Tuning an antibody Fv against a phage protein

Our target is a phage protein, with this sequence: MQLTIKNKDLNTLYRVLDKIKITNMRANRGRAKLLAKVVDKINEYAKDETDLIDMYAAKDKDDKFVIDEHKNIKLADPAKLDELNDLLNELADEEIVIKGGEYSKRFIDFLNFLEECEDEFTSSEIILIDNILEQFEESKKGE

The site lies toward its C-terminus, on helices and the loop between them. It is rich in acidic side chains, with some hydrophobic ones among them.

We start from this Fv: VH: EVQLQQSGPELVKPGASVKMSCKASGYTFTMDYIHWVKQKPGQGLEWIGYIKTVLGTTKYNEKFKGKATLTSDKSSSTAYMELSSLTSEDSAVYYCARHKSMQYWGQGTLVTVSA VL: DIVMTQSPATLSVTPGDRVSLSCRASQSIYNDLHWYRQKSHESPRLLIKYADQSLSGIPSRFSGSGSGSDFTLSINSVEPEDVGVYYCQNDFAYPVTFGSGTKLEIK

Predicted starting complex, target first:
């Protein structure tokens, strides 16, 4: 069992996993294991963002980022703003894979619960959940 | 208090089409599946397909592709099924059912195809 | 398509009897199996979902067991109101498929 998620959707997935009320113990354990993996991917994404920004950021004599009056990081070369934004957007659209590994049965328990849950979600959360559930259905055909 | 109210019985001629409705009331589910199930008199249950009413996406049993068309109108909380090119094999009660596991069922719509 | 095979086709019992209804899938469907009861002239009613999960409003005498390809619905003390046809349903792979049913009758 594995899920493919874009970096930009990780925070939405975190919010979904965090707010769902689960009374089924097998499904709740699956949620907990999935949530731990999502947190790891969020931290990796945050580090990759910081590394990109570090390559373009203006730095003072103490090698610290220069912050403008609006609390934004100043670029060393303002003409490269579009280049940095393109790289950040590319990173945001990058797909990562979350594998169940030894927890794949627990992920299946959670995904079966998610198909049946009655919680309210925003439109962006529904789109993400639908994508995840469609991947789940396709994985059943391949197994 | 989730309820599904289906449209009334239909008597139709071979070759015609019929469109029936399934109106949902009560809680709105964000993963809102509406399934359609066929049951000929004295026979078992046959799944036609579902519609995910929020996104409008559908899944069909291959047997019913070209026969059944599933649509929905979220503003009225109503799902629809249209059956085309009717034959006597289409005479049945047609149920709608809500939720992935089909927890909530409508009362059924009787379709009779008669010359 | 996954074939769901139910046995027996008909079961005649006395009120108070403990009964078991069998459902077999033509391949493993894990626990993606649901049970329904349909009384005469009524819609089907979901009794058990995901093989063994109970539902609010369903009498506790109904229980489900099994996984993989072999499933059982148990009624531990049959009541006269339990007369009807019982269907199992595959929810693992498309198309969704139902068994042919087990008719429960009172002697």
């Amino acid at each position: 069992m594995q899920l493919t998620i874009k970096n930009k959707d990780l925070n939405t997935l975190y919010r979904v996993l965090d707010k769902i009320k689960i009374t089924n113990m097998r499904a709740n354990r699956g949620r907990a294991k999935l949530l731990a993996k999502v947190v790891d991917k969020i931290n990796e994404y945050a580090k990759d963002e910081t590394d990109l920004i570090d390559m373009y950021a203006a730095k003072d004599k103490d090698d610290k980022f220069v912050i403008d009056e609006h609390k934004n990081i100043k670029l060393a070369d303002p003409a490269k703003l579009d280049e940095l934004n393109d790289l950040l957007n590319e990173l945001a659209d990058e797909e990562i894979v979350i594998k169940g590994g030894e927890y794949s049965k627990r992920f299946i328990d959670f995904l079966n619960f998610l198909e049946e849950c009655e919680d309210e979600f925003t439109s962006s959360e529904i789109i993400l959940i639908d994508n995840i559930l469609e991947q789940f259905e396709e994985s059943k055909k391949g197994e | 208090e989730v309820q599904l109210q289906q449209s009334g019985p239909e008597l139709v001629k071979p070759g015609a089409s019929v469109k029936m409705s399934c109106k949902a009331s009560g809680y709105t589910f964000t993963m809102d599946y509406i399934h359609w199930v066929k049951q000929k008199p004295g026979q078992g249950l046959e799944w036609i397909g579902y519609i995910k009413t929020v996104l409008g996406t559908t899944k069909y049993n291959e047997k019913f592709k070209g026969k059944a068309t599933l649509t929905s109108d979220k503003s009225s909380s109503t799902a629809y099924m249209e059956l085309s090119s009717l034959t006597s094999e289409d005479s049945a009660v047609y149920y709608c059912a809500r939720h992935k596991s089909m927890q909530y069922w409508g009362q059924g719509t009787l379709v009779t195809v008669s010359a | 398509d996954i074939v769901m095979t139910q046995s027996p086709a008909t079961l005649s019992v006395t009120p108070g009897d403990r009964v078991s209804l069998s459902c077999r899938a033509s391949q493993s469907i894990y626990n993606d199996l649901h049970w329904y009861r349909q009384k005469s002239h009524e819609s089907p009613r979901l009794l058990i979902k995901y093989a063994d999960q109970s539902l609010s409003g369903i009498p506790s005498r109904f229980s489900g067991s099994g996984s993989g390809s072999d499933f059982t619905l148990s009624i531990n003390s049959v009541e006269p109101e339990d007369v009807g046809v019982y269907y199992c349903q595959n929810d693992f792979a498309y198309p969704v498929t139902f068994g042919s049913g087990t008719k429960l009758e009172i002697k």

Every structure here is computed, and so is every outcome, since we judge each sequence change by how a model rates the interface and measure nothing. Numbering runs sequentially along each chain. Antibody residues carry VH or VL, and residues without that prefix are the target's. Each mutant is built on the best design so far, the working design, and compared with it.

1. We begin with asparagine in place of VH Ser101, in CDR-H3, and alanine in place of VL Tyr50, in CDR-L2. Both old residues hydrogen-bond to Glu116, and the tyrosine also rests against it and Asn112. Predicted affinity decreases, and we keep the starting design. The model cannot place this mutant with confidence, so we have no new contacts to read. Disturbing two partners of Glu116 at once is a plausible cause.

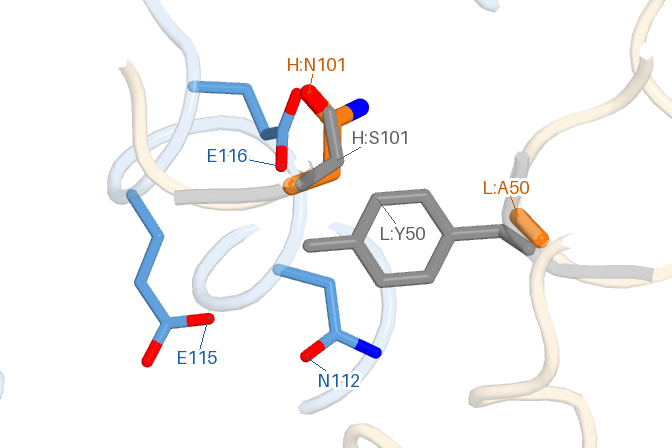
VL Tyr50 to alanine and VH Ser101 to asparagine, laid onto the earlier pose near Asn112 and Glu116, with old side chains gray, new ones orange and target residues blue. Throughout, dashed lines are the polar contacts of just the one model drawn; the text follows the consensus of the predictions, so the two can differ.

2. Now we put arginine in place of VL Tyr30, a CDR-L1 residue that only grazes Glu143. Predicted affinity increases greatly, and this becomes the working design. The arginine lies against Glu143 and forms a salt bridge with it, although VL Tyr50 lets go of Glu116. A long, positive side chain probably suits this acidic end of the target.

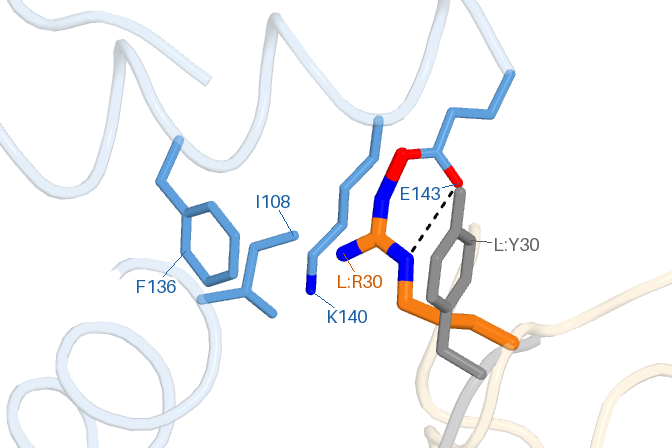
VL Tyr30 to arginine, with Ile108, Phe136, Lys140 and Glu143.

3. Next comes proline in place of VH Ser101, with alanine in place of VL Tyr50. The serine bonds to Glu116 through both backbone and side chain, while the tyrosine leans on Asn112. The result is a decrease in predicted affinity. Proline still touches Glu116, but it has neither an amide hydrogen nor a hydroxyl to donate, and the alanine makes no lasting contact. Either loss could be responsible.

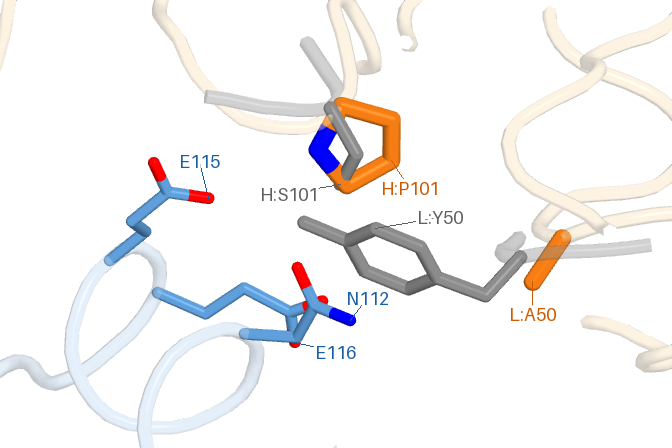
VH Ser101 to proline and VL Tyr50 to alanine, with Asn112, Glu115 and Glu116.

4. This mutant has methionine in place of VH Thr30, in CDR-H1, and asparagine in place of VH Lys100, in CDR-H3. The threonine brushes Asp119. The lysine lies along Glu115 and Glu116, close to the like charge of Lys140. Predicted affinity decreases sharply, and no reliable pose emerges. Removing a positive charge beside two glutamates may be costly, but we cannot separate that from the effect of the methionine.

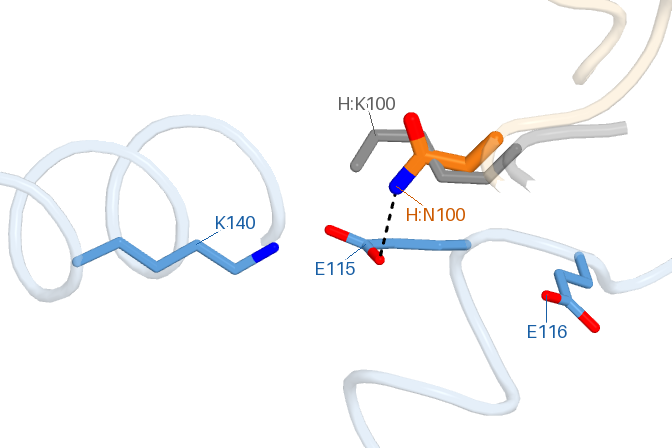
VH Lys100 to asparagine, with Glu115, Glu116 and Lys140.

5. We try alanine in place of VH Val54, which sits against Ile126 from CDR-H2, and valine in place of VH Ser101, the hydrogen-bond partner of Glu116. Here predicted affinity decreases. The alanine still reaches Ile126, whereas the valine meets Glu116 without bonding to it, and the salt bridge from VL Asp52 to Arg26 disappears. The lost polar contacts seem the likelier cause.

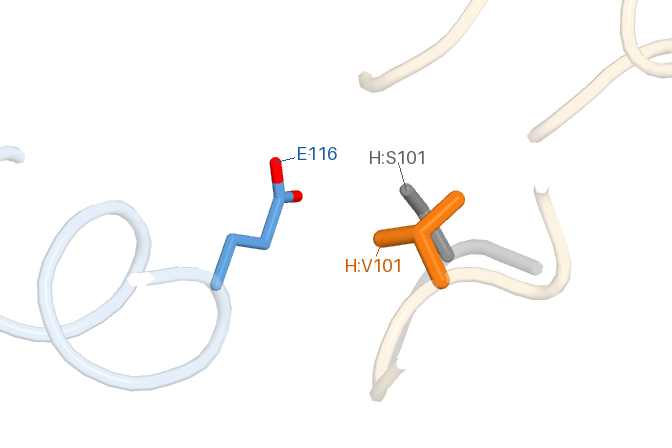
VH Ser101 to valine, with Glu116.

6. In CDR-H1 we put asparagine in place of VH Phe29 and isoleucine in place of VH Met31. The phenylalanine has no consistent contact in the working design, while the methionine touches Ile126, Ile129 and Leu133. Predicted affinity increases, so we carry both forward. The asparagine makes a backbone-to-backbone hydrogen bond with Phe121, the isoleucine nestles against Phe121, Ile126 and Ile129, and VH Thr28 gains a hydrogen bond to Glu120. Together they appear to seat the loop better on this hydrophobic patch.

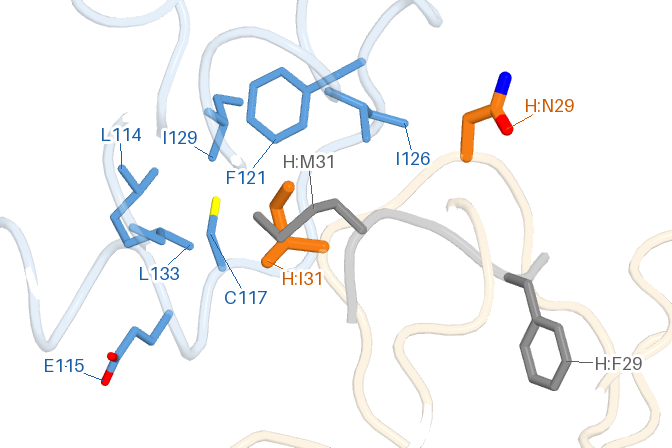
VH Met31 to isoleucine and VH Phe29 to asparagine, with Phe121, Ile126, Ile129 and Leu133.

7. Here is serine in place of VL Arg30, with phenylalanine in place of VL Val96, in CDR-L3. In the current pose the arginine only skims Ile108, Phe136 and Lys140, and the valine has no stable contact. We see predicted affinity decrease. Neither new residue engages the target, and VL Tyr94 slips off Glu137. The contacts explain little, though the missing charge or the added bulk could matter.

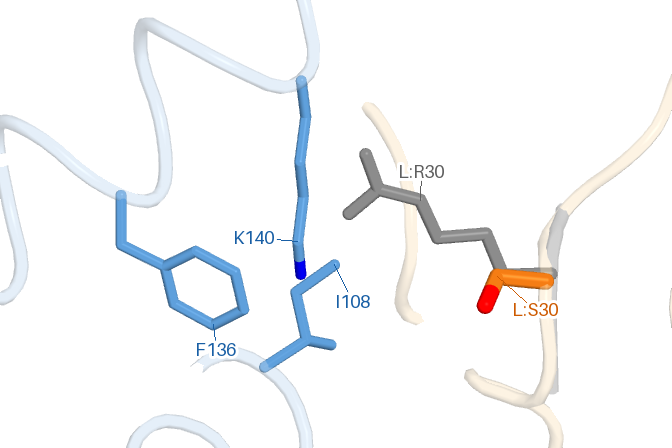
VL Arg30 to serine, with Ile108, Phe136 and Lys140.

8. We put serine in place of VH Thr30, which rests on Glu120, and lysine in place of VH His99, which touches and hydrogen-bonds to Glu118 from CDR-H3. With this pair predicted affinity increases, and both join the working design. The lysine forms a salt bridge with Glu118 and a hydrogen bond to the backbone of Glu116, while the serine makes only glancing contacts. A full positive charge among these glutamates is the likely benefit, though neither replacement is tested alone.

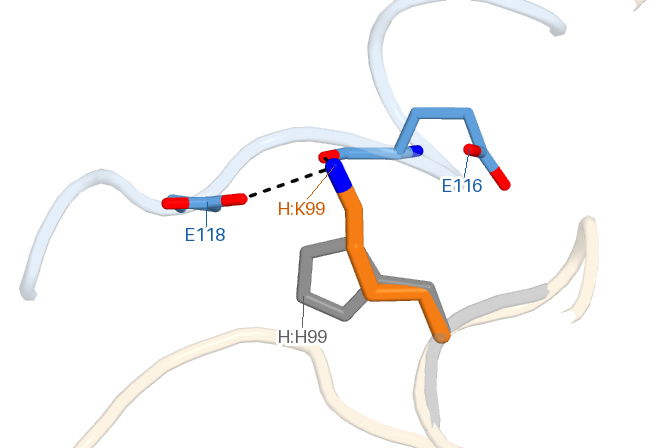
VH His99 to lysine, with Glu116 and Glu118.

9. Now consider tyrosine in place of VH Asn29, which hydrogen-bonds to the backbone of Phe121. Predicted affinity is essentially unchanged, and we keep the asparagine. The tyrosine settles against Glu118, and the neighbouring VH Ser30 takes over bonding to the Phe121 backbone. That handover may be why the asparagine can be spared.

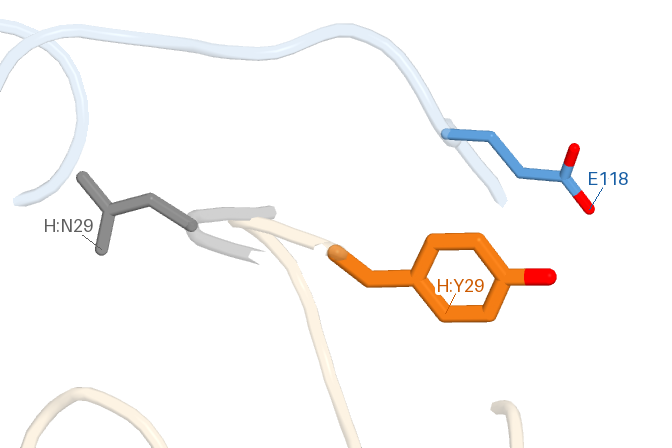
VH Asn29 to tyrosine, with the old binder laid onto the new pose beside Glu118.

10. This time we have lysine in place of VH Ser101, which holds Glu116 with two kinds of hydrogen bond. Predicted affinity decreases. The lysine finds a salt bridge with Glu115, but the serine's bonds are gone, and VH Lys99 and VH Lys100 lose their hydrogen bonds to Glu116 as well. Even on an acidic surface, extra charge apparently cannot make up for disturbing this close fit.

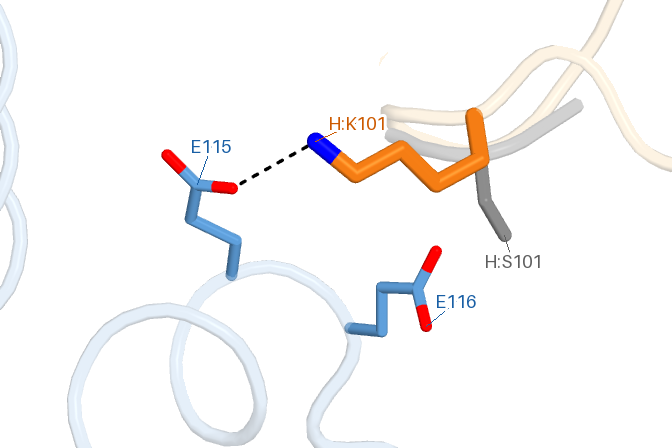
VH Ser101 to lysine, with Glu115 and Glu116.

11. We combine leucine in place of VH Lys52, in CDR-H2, with aspartate in place of VL Phe92, in CDR-L3. The lysine forms salt bridges with Asp130 and Glu134, and the phenylalanine covers Lys140 and Glu143. A large decrease in predicted affinity follows. Leucine merely touches Asp130, and the aspartate brings a negative charge close to Glu143. Both the lost attraction and the new repulsion probably contribute.

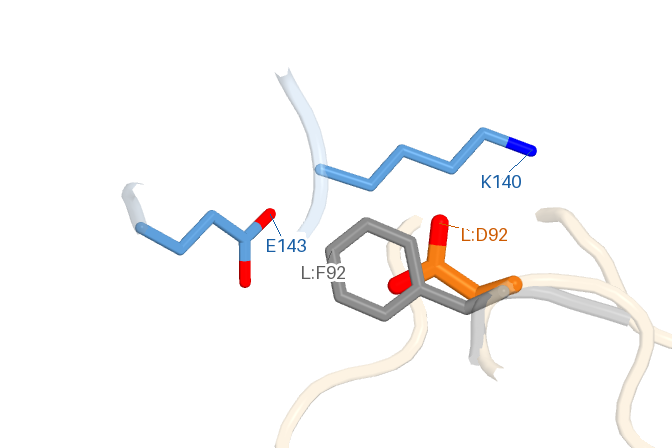
VL Phe92 to aspartate, with Lys140 and Glu143.

12. Next we take glutamate in place of VH Ser30 and valine in place of VH Lys99. The serine lightly touches Glu118, Asp119 and Ile126, while the lysine pairs with Glu118 and bonds to the Glu116 backbone. Predicted affinity decreases steeply. The glutamate lies on Ile126, and the valine retains only nonpolar contact with Glu116. We have removed a positive charge and added a negative one near an acidic loop, which plausibly explains the result.

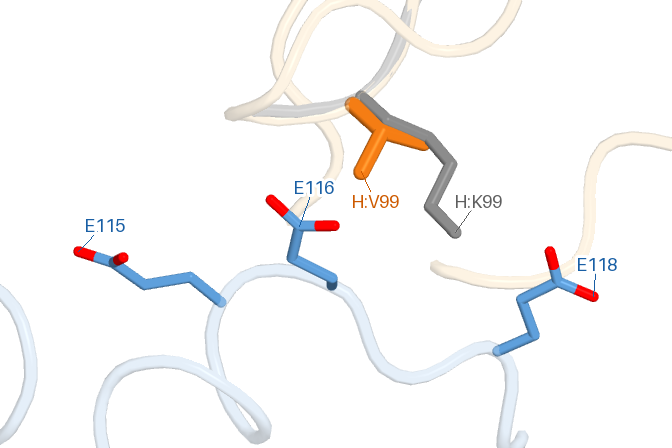
VH Lys99 to valine, with Glu115, Glu116 and Glu118.

13. This mutant carries asparagine in place of both VH Ser101 and VL Arg30. The serine bonds to Glu116, and the arginine now lies on Ile108 and pairs with Glu143. Predicted affinity decreases by a wide margin. VH Asn101 keeps a side-chain hydrogen bond to Glu116 but not the backbone one, and VL Asn30 makes no sustained contact. Two separate parts of the interface seem to weaken together.

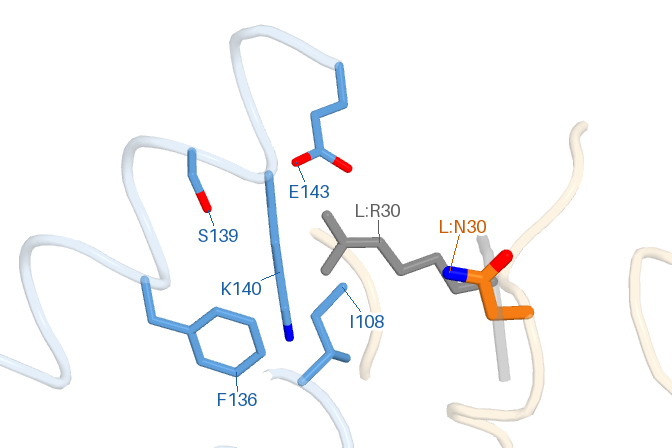
VL Arg30 to asparagine, with Ile108, Phe136, Lys140 and Glu143.

14. We put tyrosine in place of VL Arg30, restoring the original residue, and alanine in place of VL Phe92. The arginine contacts Ile108 and Glu143, and the phenylalanine contacts Lys140 and Glu143. For this mutant predicted affinity decreases. The tyrosine lies against Lys105 and Ile108 and hydrogen-bonds to Asp109, while the alanine scarcely reaches Lys140. Neither holds Glu143, and the new contacts apparently do not compensate.

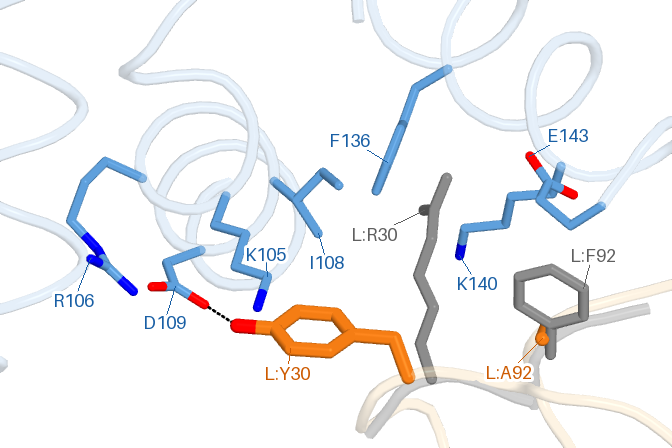
VL Arg30 to tyrosine and VL Phe92 to alanine, with Lys105, Ile108, Asp109, Lys140 and Glu143.

15. Now we test phenylalanine in place of VH Ser101, whose backbone and hydroxyl both bond to Glu116. On its own, this replacement decreases predicted affinity greatly. The ring presses on Glu116 with no hydrogen bond, VH Lys99 loses its hold on that residue, and VH Lys100 comes away from Glu115. A bulky side chain here probably pushes CDR-H3 out of position.

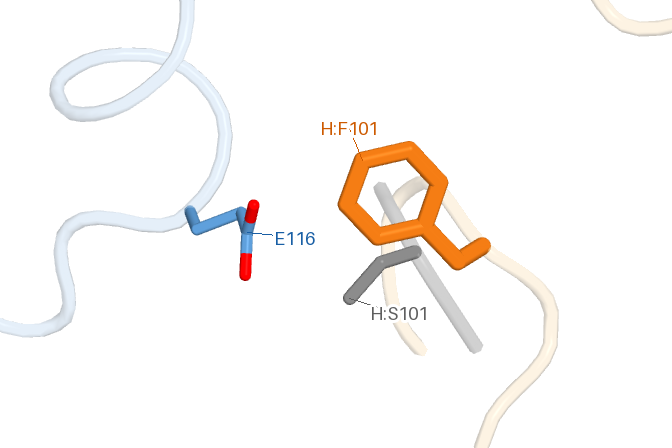
VH Ser101 to phenylalanine, with Glu116.

16. We pair asparagine in place of VH Ser30, which skims Glu118, Asp119 and Ile126, with tyrosine in place of VH Ser101, the partner of Glu116. Predicted affinity shows a large decrease. The asparagine bonds to the backbones of Cys117 and Asp119 and touches Phe121. The tyrosine does hydrogen-bond to Glu116, but the backbone bond is lost and VH Lys99 again leaves that residue. The resemblance to the phenylalanine mutant suggests that a hydroxyl cannot offset the ring's size.

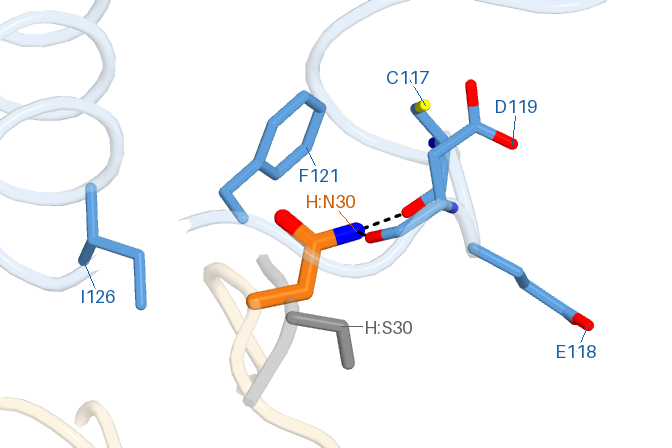
VH Ser30 to asparagine, with Cys117, Asp119 and Phe121.

17. Here we have asparagine in place of VH Tyr33, in CDR-H1, and arginine in place of VL Asp52, in CDR-L2. The tyrosine grazes Glu115 and Leu133, and the aspartate forms a salt bridge with Arg26. Predicted affinity decreases. Neither newcomer keeps contact with the target, and VH Lys99 loses its salt bridge to Glu118. Reversing the charge opposite Arg26 is a likely cause, although the tyrosine may also help support the binding loops.

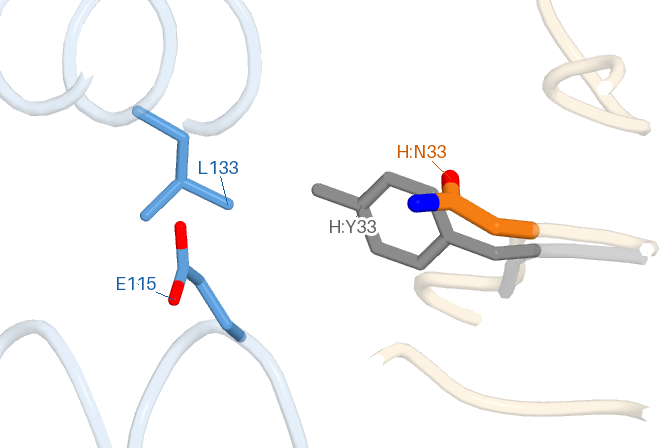
VH Tyr33 to asparagine, with Glu115 and Leu133.

The best design overall is mutant 8, with this sequence: VH: EVQLQQSGPELVKPGASVKMSCKASGYTNSIDYIHWVKQKPGQGLEWIGYIKTVLGTTKYNEKFKGKATLTSDKSSSTAYMELSSLTSEDSAVYYCARKKSMQYWGQGTLVTVSA VL: DIVMTQSPATLSVTPGDRVSLSCRASQSIRNDLHWYRQKSHESPRLLIKYADQSLSGIPSRFSGSGSGSDFTLSINSVEPEDVGVYYCQNDFAYPVTFGSGTKLEIK

It differs from the start by VH Asn29, VH Ser30, VH Ile31, VH Lys99 and VL Arg30. Its predicted affinity is far higher, and the model is confident of its interface.

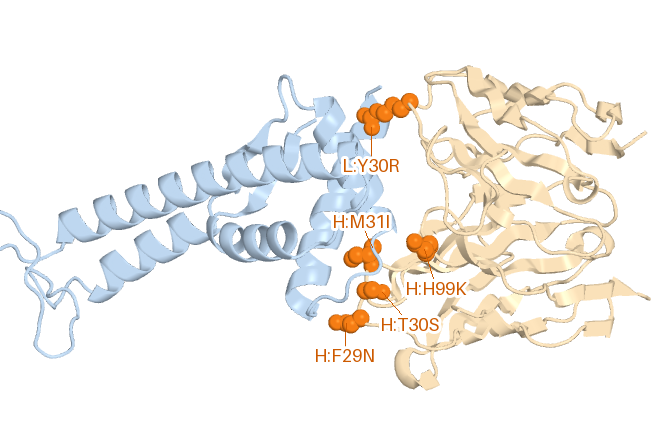
The whole final complex, with the target pale blue, the binder pale orange and the side chains that differ from the start as orange spheres.

So what does this target want? The predictions favor positive side chains placed against particular acidic residues: VL Arg30 at Glu143, VH Lys99 at Glu118, VH Lys100 near Glu115 and Glu137, VH Lys52 at Asp130 and Glu134, and VL Lys49 at Glu116. Of these, only the arginine's benefit is isolated by a single replacement. Where the target is basic, the pattern reverses, with VL Asp52 facing Arg26 and VL Asp32 facing Lys140.

At Glu116, they favor a small hydrogen-bond donor, VH Ser101. The hydrophobic patch of Phe121, Ile126 and Ile129 suits aliphatic side chains such as VH Ile31, with CDR-H1 bonding to the Phe121 backbone, and VH position 29 accepts either asparagine or tyrosine. The aromatic VL Tyr50 and VL Phe92 appear worth keeping.

The things to avoid, by these predictions, are larger side chains at VH position 101, even positive ones, along with new negative charges beside the target's acidic residues and replacements that give up established salt bridges.